Substitutions in a minibinder against phosphohistidine phosphatase

A methionine, set on a helix between two glutamates, marked the binding site on the target, phosphohistidine phosphatase. The site was made of helices and the loops beside them, and the binder was a 63-residue miniprotein with two helices. All structures and binding effects described here were computed, and none was measured.

Target sequence: MHRLILMRHAKAERGSPSGRDKDRPLAARGRDDAARVGKALATRGLKPDRALVSGAARTRQTWDIVHDSLGDVEVAIIDDLYEADPDILRARIEAEMDSAGCLILIGHNPGIHQLAVELLMEGAAAPSVLERLSSGFPTGMAAIFSVDAAERYALEGLIRPDDAEAAA

Starting binder sequence: QHLSFEEIFARIFRAFEEEFEDQDGDHGFHDDDHDDFYNDFMRRWNRLFGFYLRFHHRDHHDD

Predicted complex (target, then binder):
């Protein structure tokens, strides 16, 4: 594996018809944001060959829109990624490292934000790089990491819905 | 322009604390789940940041 993309689901509705958090769908703005980020990934040539997606409706719906710009990608819907902590996220990523060249994982905060910062710390990122993730990990944001042969992660970029000019 | 490492760490910690309380917007939380998450987070971050914090003399800010 040479690249990891960590993405938080796009903006979701406050509730769901079932009343369950897991069933909360994307808001209309969240669907537009996901399309912009998907196009930005495609424009930058950031096409994953494998996707891991939380079983929640909002993460599955985010993936459904993002992959429209990326073409067919081998996807696994994994229920224990729902509100997973960094250890669970890391274990699922590590299981793919020998088979995926570029992996995308679509999940939830706080776990996604925590893992992104942990990967930078372990990769000895400069303070200015850590600062880019110090204020939050908003809905629809994607963090792109390069991964070297020693499994050290470095931040290649951040894609936010508001900054995804390819959507224009 | 240039934040100290201590300032960056404080911002990250505050962001994680807020995100734990809000968790993907407006969904509810359980007190027991929050305590377990908080304890795991603090244990993990003390391990990762312990190496860094020795260089920034965090006790100087308390004085």
């Amino acid at each position: 594996m040479h690249r990891l993309i960590l993405m938080r689901h796009a903006k979701a509705e406050r509730g769901s018809p079932s009343g369950r958090d897991k069933d909360r769908p994307l808001a209309a703005r969240g669907r537009d944001d996901a399309a912009r980020v998907g196009k930005a990934l495609a424009t930058r040539g950031l096409k994953p060959d494998r996707a891991l997606v939380s079983g929640a409706a909002r993460t599955r719906q985010t993936w459904d829109i993002v992959h429209d710009s990326l073409g067919d990608v081998e996807v696994a819907i994994i229920d224990d990624l729902y509100e997973a902590d960094p250890d669970i996220l890391r274990a699922r990523i590590e299981a793919e490292m020998d088979s995926a060249g570029c992996l995308i994982l679509i999940g939830h905060n706080p776990g996604i934000h925590q893992l992104a910062v942990e990967l930078l710390m372990e990769g000895a990122a400069a303070p200015s790089v850590l600062e880019r993730l110090s204020s939050g990990f908003p809905t629809g944001m994607a963090a792109i990491f390069s991964v070297d042969a020693a499994e050290r992660y470095a931040l290649e970029g951040l894609i936010r819905p508001d900054d995804a000019e390819a959507a224009a | 322009q240039h934040l100290s490492f201590e300032e960056i760490f404080a911002r990250i910690f505050r962001a994680f604390e807020e995100e734990f309380e809000d968790q993907d917007g407006d969904h509810g939380f359980h007190d027991d789940d929050h305590d377990d998450f908080y304890n795991d987070f603090m244990r993990r971050w003390n391990r990762l940041f312990g190496f860094y914090l020795r260089f920034h003399h965090r006790d100087h800010h308390d004085d």

At the start, the binder's first helix lay against the target's H113, V117 and P127 to S134, while its second faced the target's D87, E118 and the methionine, M121. Each trial made substitutions in the parent, meaning the best design up to that point, and was compared with it.

Trial 1 engineered F5->W + D24->S into the binder, and the target was predicted to find it an unchanged partner. Neither side chain at binder position 5 held a steady contact. The binder's D24 had formed salt bridges with the target's R8 and R58 and hydrogen bonds with its H9 and H108, all of which serine gave up. That network apparently contributed less than its appearance suggested. The starting design remained the parent.

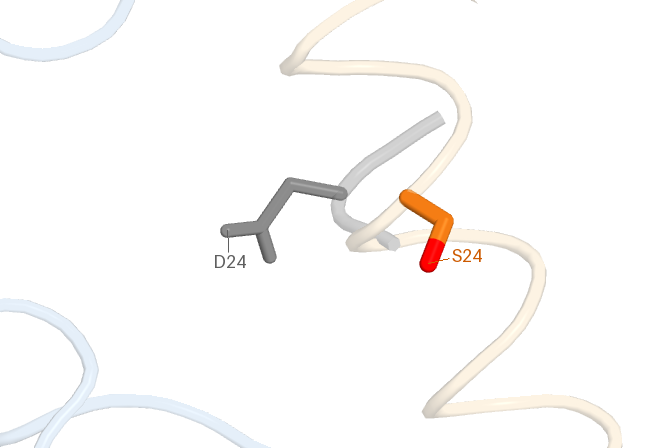
D24->S, with the old binder laid onto the new pose and no target residue near enough to draw; close-ups show the old side chain in gray, the new one in orange and target residues in blue. Dashes in these pictures mark polar contacts in a single prediction; a bond that most other predictions lack is treated as absent in the text.

With F5->M + F41->Y in place in trial 2, modelled binding was about the same as for the parent. The new methionine reached the target's P127, and tyrosine rested on the target's Q114 as phenylalanine had, while the binder's R44 lost touch with the target's P86. These small changes may have offset each other, and the pair was dropped.

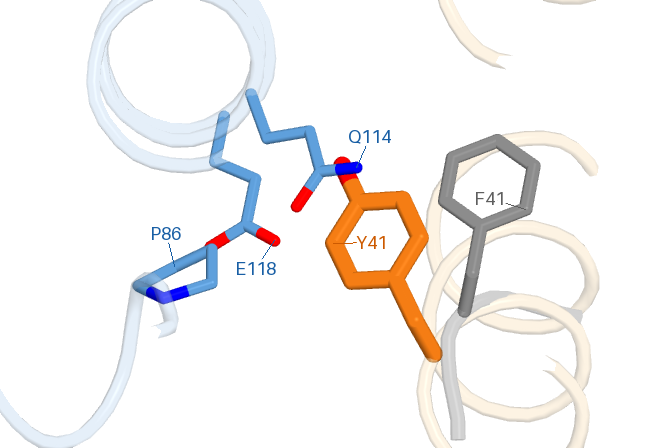
F41->Y with the target's P86, Q114 and E118.

If L3->K + R11->D were made, as in trial 3, predicted binding would probably be untouched. Binder position 3 still lay against the target's E131 and position 11 against its S134, although the binder's R44 again left the target's P86. Tolerance of a charge reversal suggested that position 11 did not depend on being positive. The parent was kept.

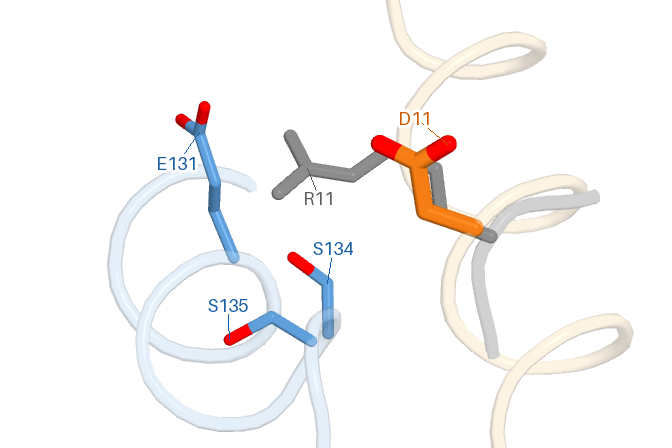
R11->D with the target's E131, S134 and S135.

In the L3->M + F41->S variant of trial 4, the computed bond with the target was about as strong as in the parent. Methionine took over leucine's contact with the target's E131, and serine replaced the ring's packing on the target's Q114 with a hydrogen bond. A glutamine can serve either kind of partner, which may explain the even trade. Neither substitution was retained.

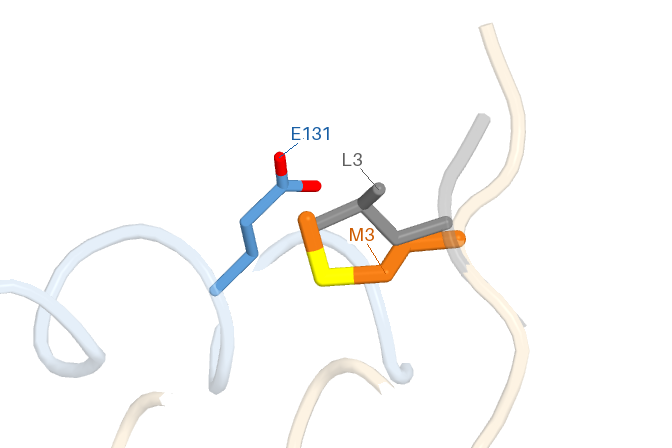
L3->M with the target's E131.

After A15->K + R44->D in trial 5, the binder showed a predicted loss in affinity. It could no longer be placed reliably on the target. The binder's A15 had only grazed the target's H113 and S134 to G136, whereas its R44 had formed salt bridges with the target's D87 and E118. An aspartate facing those acids would plausibly be repelled, though the lysine could not be cleared of blame. The parent stood.

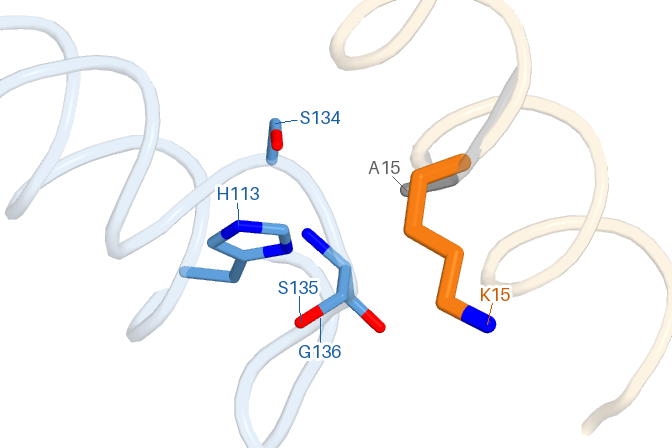
A15->K with the target's H113, S134, S135 and G136.

The computed annotation for F16->L + R44->K in trial 6 was affinity-enhancing. Leucine kept phenylalanine's contacts with the target's H113 and Q114 but not V117. Lysine kept the salt bridges to the target's D87 and E118, packed against E118 in place of P86, and came near the like-charged R90. Slightly smaller side chains may have fitted more easily, but the contacts offered no clear explanation. This variant became the parent.

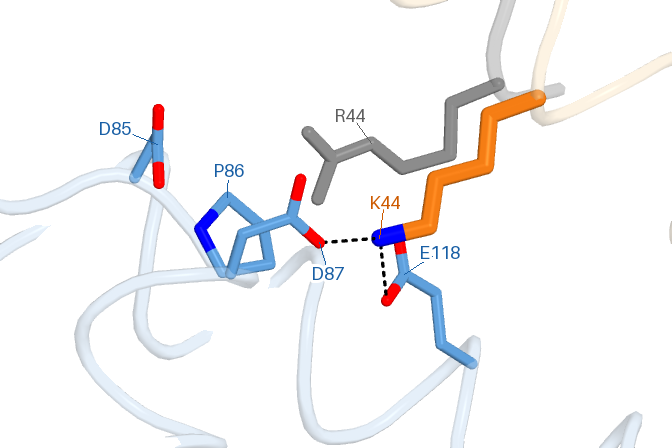
R44->K with the target's D85, P86, D87 and E118.

Trial 7 introduced E19->Q + Q23->K + D26->L, and the target was expected to find the binder a looser partner. No dependable binding arrangement emerged. In the parent, E19 had lain against the target's N109, P110 and H113, hydrogen bonding to the histidine, and Q23 had rested on the target's E83 and P110. Disturbing this patch may have outweighed any relief from removing the binder's D26 from beside the target's D21. All three were discarded.

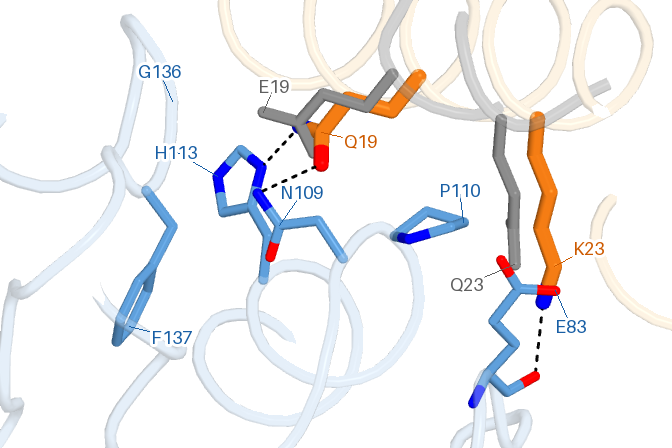
E19->Q and Q23->K with the target's E83, N109, P110 and H113.

With E19->R + K44->R in trial 8, predicted binding was weaker than for the parent. The binder's position on the target was again uncertain. Arginine at 44 had already paired with the target's D87 and E118 in the starting design, so suspicion fell more on position 19, where arginine could not accept a hydrogen bond from the target's H113 as glutamate could. The parent was unchanged.

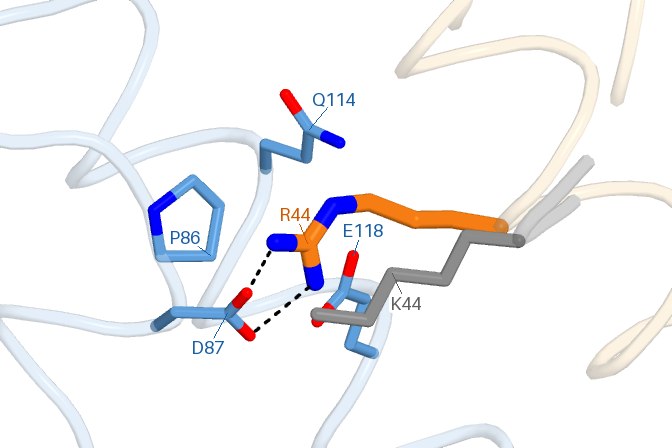
K44->R with the target's P86, D87, Q114 and E118.

If E19->I + W45->G + L48->Y were made, as in trial 9, modelled binding would probably be severely compromised. No trustworthy pose was found. Isoleucine could not hydrogen bond to the target's H113, glycine removed a ring from the target's M121 and tends to weaken helices, and tyrosine added bulk where leucine had met the target's E118, M121 and E122. Any of these could have contributed, and none was kept.

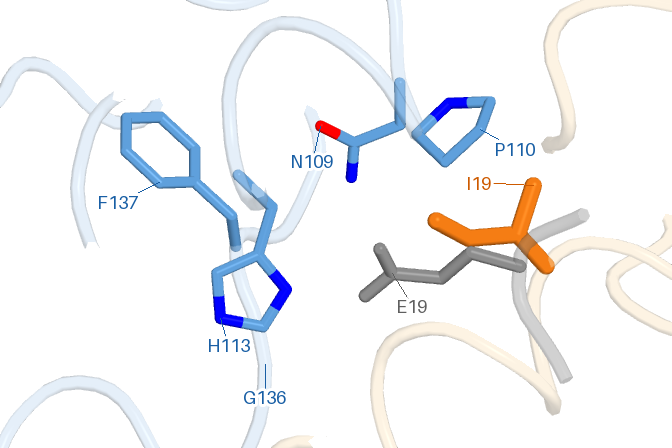
E19->I with the target's N109, P110 and H113.

In the E19->S + H27->L variant of trial 10, the predicted bond was weaker than in the parent. Serine touched only the target's P110, losing N109 and H113. Leucine lay against the target's E83 and P110 but lacked histidine's hydrogen bond to E83. The binder shifted, and its F5, F9 and Q23 lost contacts with the target's P127, L130 and P110, respectively. Serine was probably too short to stand in for glutamate. The parent stayed.

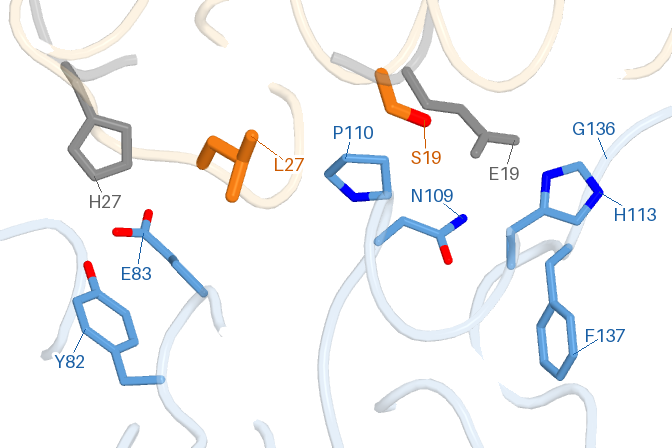
E19->S and H27->L with the target's E83, N109, P110 and H113.

After K44->N + F55->W in trial 11, the binder showed a predicted gain in affinity. Phenylalanine had touched only the target's A124, but tryptophan spread over M121, A124, P127 and L130 and hydrogen bonded to the backbone of A125. A broad ring with a hydrogen-bond donor seemed well suited to that nonpolar surface. Asparagine gave up lysine's salt bridges, but the binder shifted and its R47 engaged the target's D87 and E118. Meanwhile, the binder's F9 left the target's L130 and its H27 left the target's E83. Both substitutions went into the parent, their separate contributions unknown.

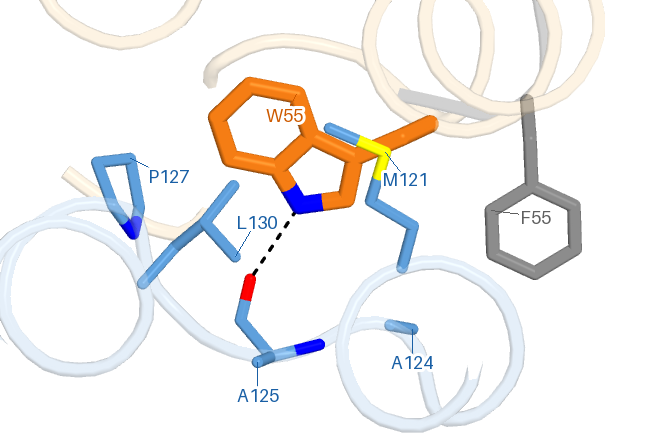
F55->W with the target's M121, A124, A125, P127 and L130, the old binder laid onto the new pose.

For R11->Y + R58->M in trial 12, the computed annotation was strongly affinity-reducing. The variant had no convincing placement. The binder's R11 had rested on the target's S134 and its R58 on the target's A124, modest contacts that did not explain so large a loss. Since aspartate had been tolerated at 11, crowding by the ring was one possibility. The pair was rejected.

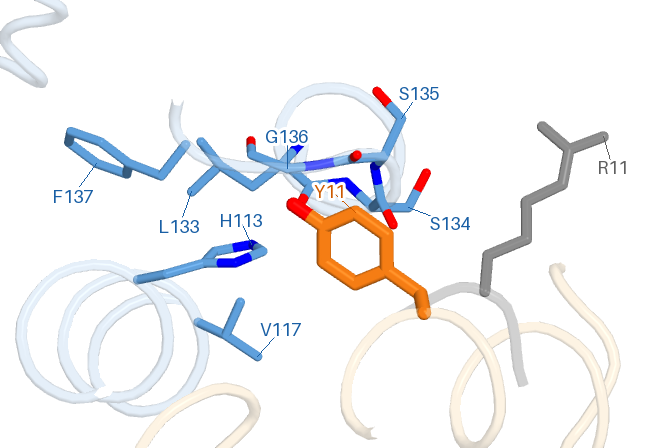
R11->Y with the target's H113, V117 and L133 to F137, the variant laid onto the parent's pose.

Trial 13 built in F51->L + W55->Y, and the target was predicted to find this a looser partner. Leucine kept the target's E118 but lost M121 and E122. Tyrosine kept the target's M121, A124 and the A125 hydrogen bond but no longer reached P127 or L130, and the binder's R58 left A124. New contacts from binder positions 25 to 27 apparently did not make up for the reduced coverage. The parent was retained.

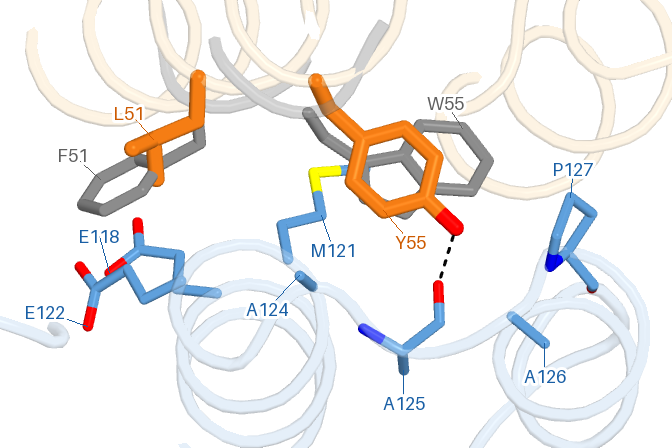
W55->Y and F51->L with the target's E118, M121, E122, A124, A125 and P127.

With D24->G + W55->H + R58->Q in trial 14, modelled binding was weaker than for the parent. Histidine touched only the target's A124, and glycine and glutamine held no lasting contacts. The binder shifted, bringing its L48 onto the target's E118 and M121 but breaking the salt bridge from its R47 to the target's D87. As the binder's D24 had been dispensable in trial 1, the smaller ring was a likelier cause, although it was not isolated. Nothing was carried forward.

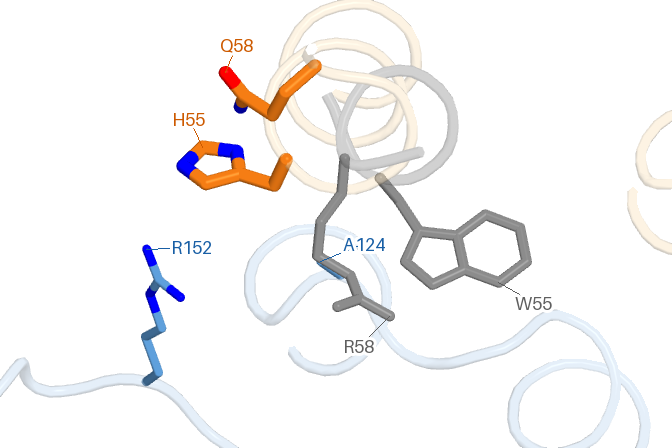
W55->H and R58->Q with the target's A124 and R152, the old binder laid onto the new pose.

If G25->R + D59->Q were made, as in trial 15, predicted binding would probably be improved. Aspartate had made no steady contact, whereas glutamine, longer and able to donate, hydrogen bonded to the backbone of the target's A125. Arginine found no regular partner but may have steadied the helix better than glycine. The binder's Q23 and H27 engaged the target's E83 and its D26 paired with the target's R24, though its R47 lost the bridge to the target's D87. This became the parent.

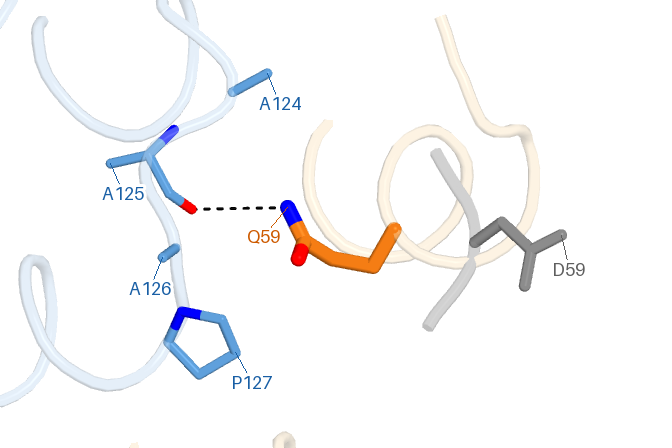
D59->Q with the target's A124, A125, A126 and P127.

In the F5->E + H27->M + D40->K variant of trial 16, the computed bond was stronger than in the parent. Lysine formed a salt bridge with the target's D85 where aspartate had made no steady contact, a plausible benefit on this acidic surface. Methionine lay against the target's E83 without histidine's hydrogen bond, but the binder's Q23 gained one to E83. Glutamate only brushed the target's P127, which the binder's Q59 now reached. The three were adopted together.

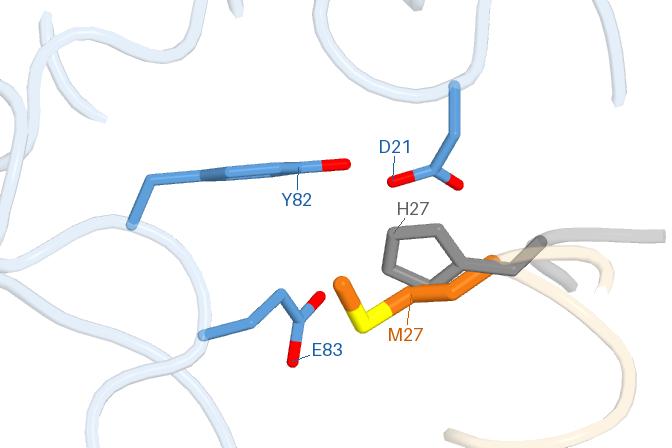
H27->M with the target's D21, Y82 and E83.

After E19->S + Q23->K in trial 17, the binder showed an expected loss in affinity. Serine again kept only the target's P110. Lysine made a salt bridge to the target's E83 but gave up glutamine's hydrogen bonds there and its contact with P110, and a backbone hydrogen bond from the binder's I12 to the target's S134 disappeared. The new charge pair seemingly could not cover these losses, and the parent was kept.

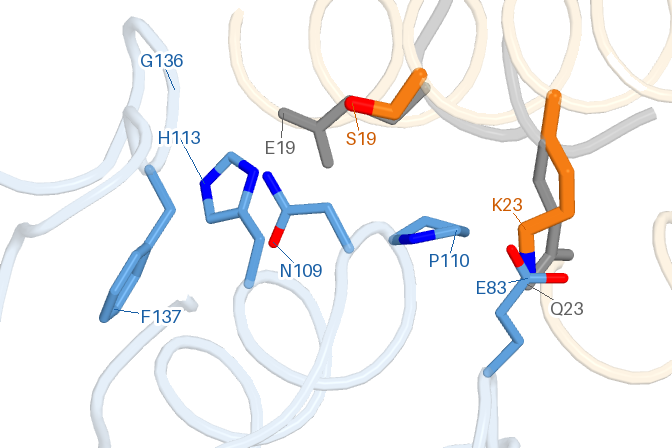
E19->S and Q23->K with the target's E83, N109, P110 and H113.

The predicted annotation for Q1->S + A15->K + R58->Y in trial 18 was affinity-neutral. Serine added a hydrogen bond to the target's E131, and lysine settled against the target's H113, S135 and G136, which alanine had only grazed. Tyrosine traded arginine's hydrogen bonds to the backbone of the target's M121 and E122 for contact with A124, and the backbone bond from the binder's I12 was again lost. Tolerance of lysine here pointed toward R44->D as the cause in trial 5, though the parents differed. The parent stayed in place.

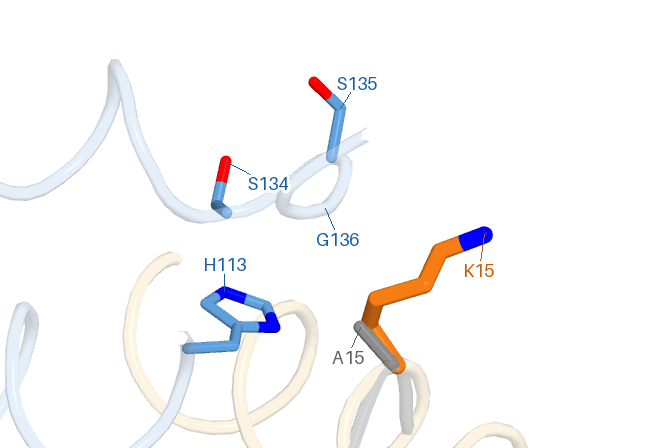
A15->K with the target's H113, S134, S135 and G136.

The best design overall came from trial 16 and carried F5->E + F16->L + G25->R + H27->M + D40->K + R44->N + F55->W + D59->Q relative to the start. Its predicted binding was far better than the starting design's, and its interface was modelled with confidence.

Final binder sequence: QHLSEEEIFARIFRALEEEFEDQDRDMGFHDDDHDDFYNKFMRNWNRLFGFYLRWHHRQHHDD

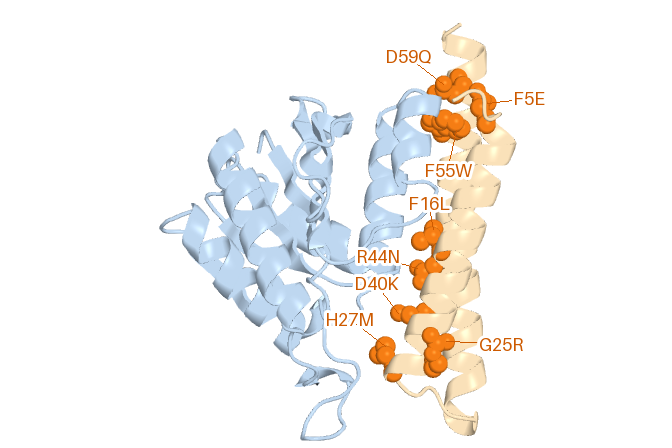
The whole final complex, with the target in pale blue, the binder in pale orange and side chains that differ from the start as orange spheres.

The predictions favored broad nonpolar coverage of the target's M121 and the surface running to L130. Binder W55 and F51 supplied much of it, supported by I8, F9, I12, L48 and Y52, with W55 and Q59 also hydrogen bonding to the backbone of the target's A125. The predictions also favored glutamate at binder position 19 against the target's N109, P110 and H113, since every variant that replaced it fared worse, albeit always with other substitutions. Nearby, they favored leucine at 16 and a glutamine at 23 able to hydrogen bond to the target's E83. The target's acidic D85, D87 and E118 suited positive side chains at binder positions 40, 43 and 47, with a neutral asparagine accepted at 44.

Binder positions 3, 5, 24 and 41 appeared permissive. The predictions argued against smaller side chains at 51 and 55, an acid at 44, glycine at 45, and tyrosine at 11 combined with methionine at 58, although each of these was seen only in combination.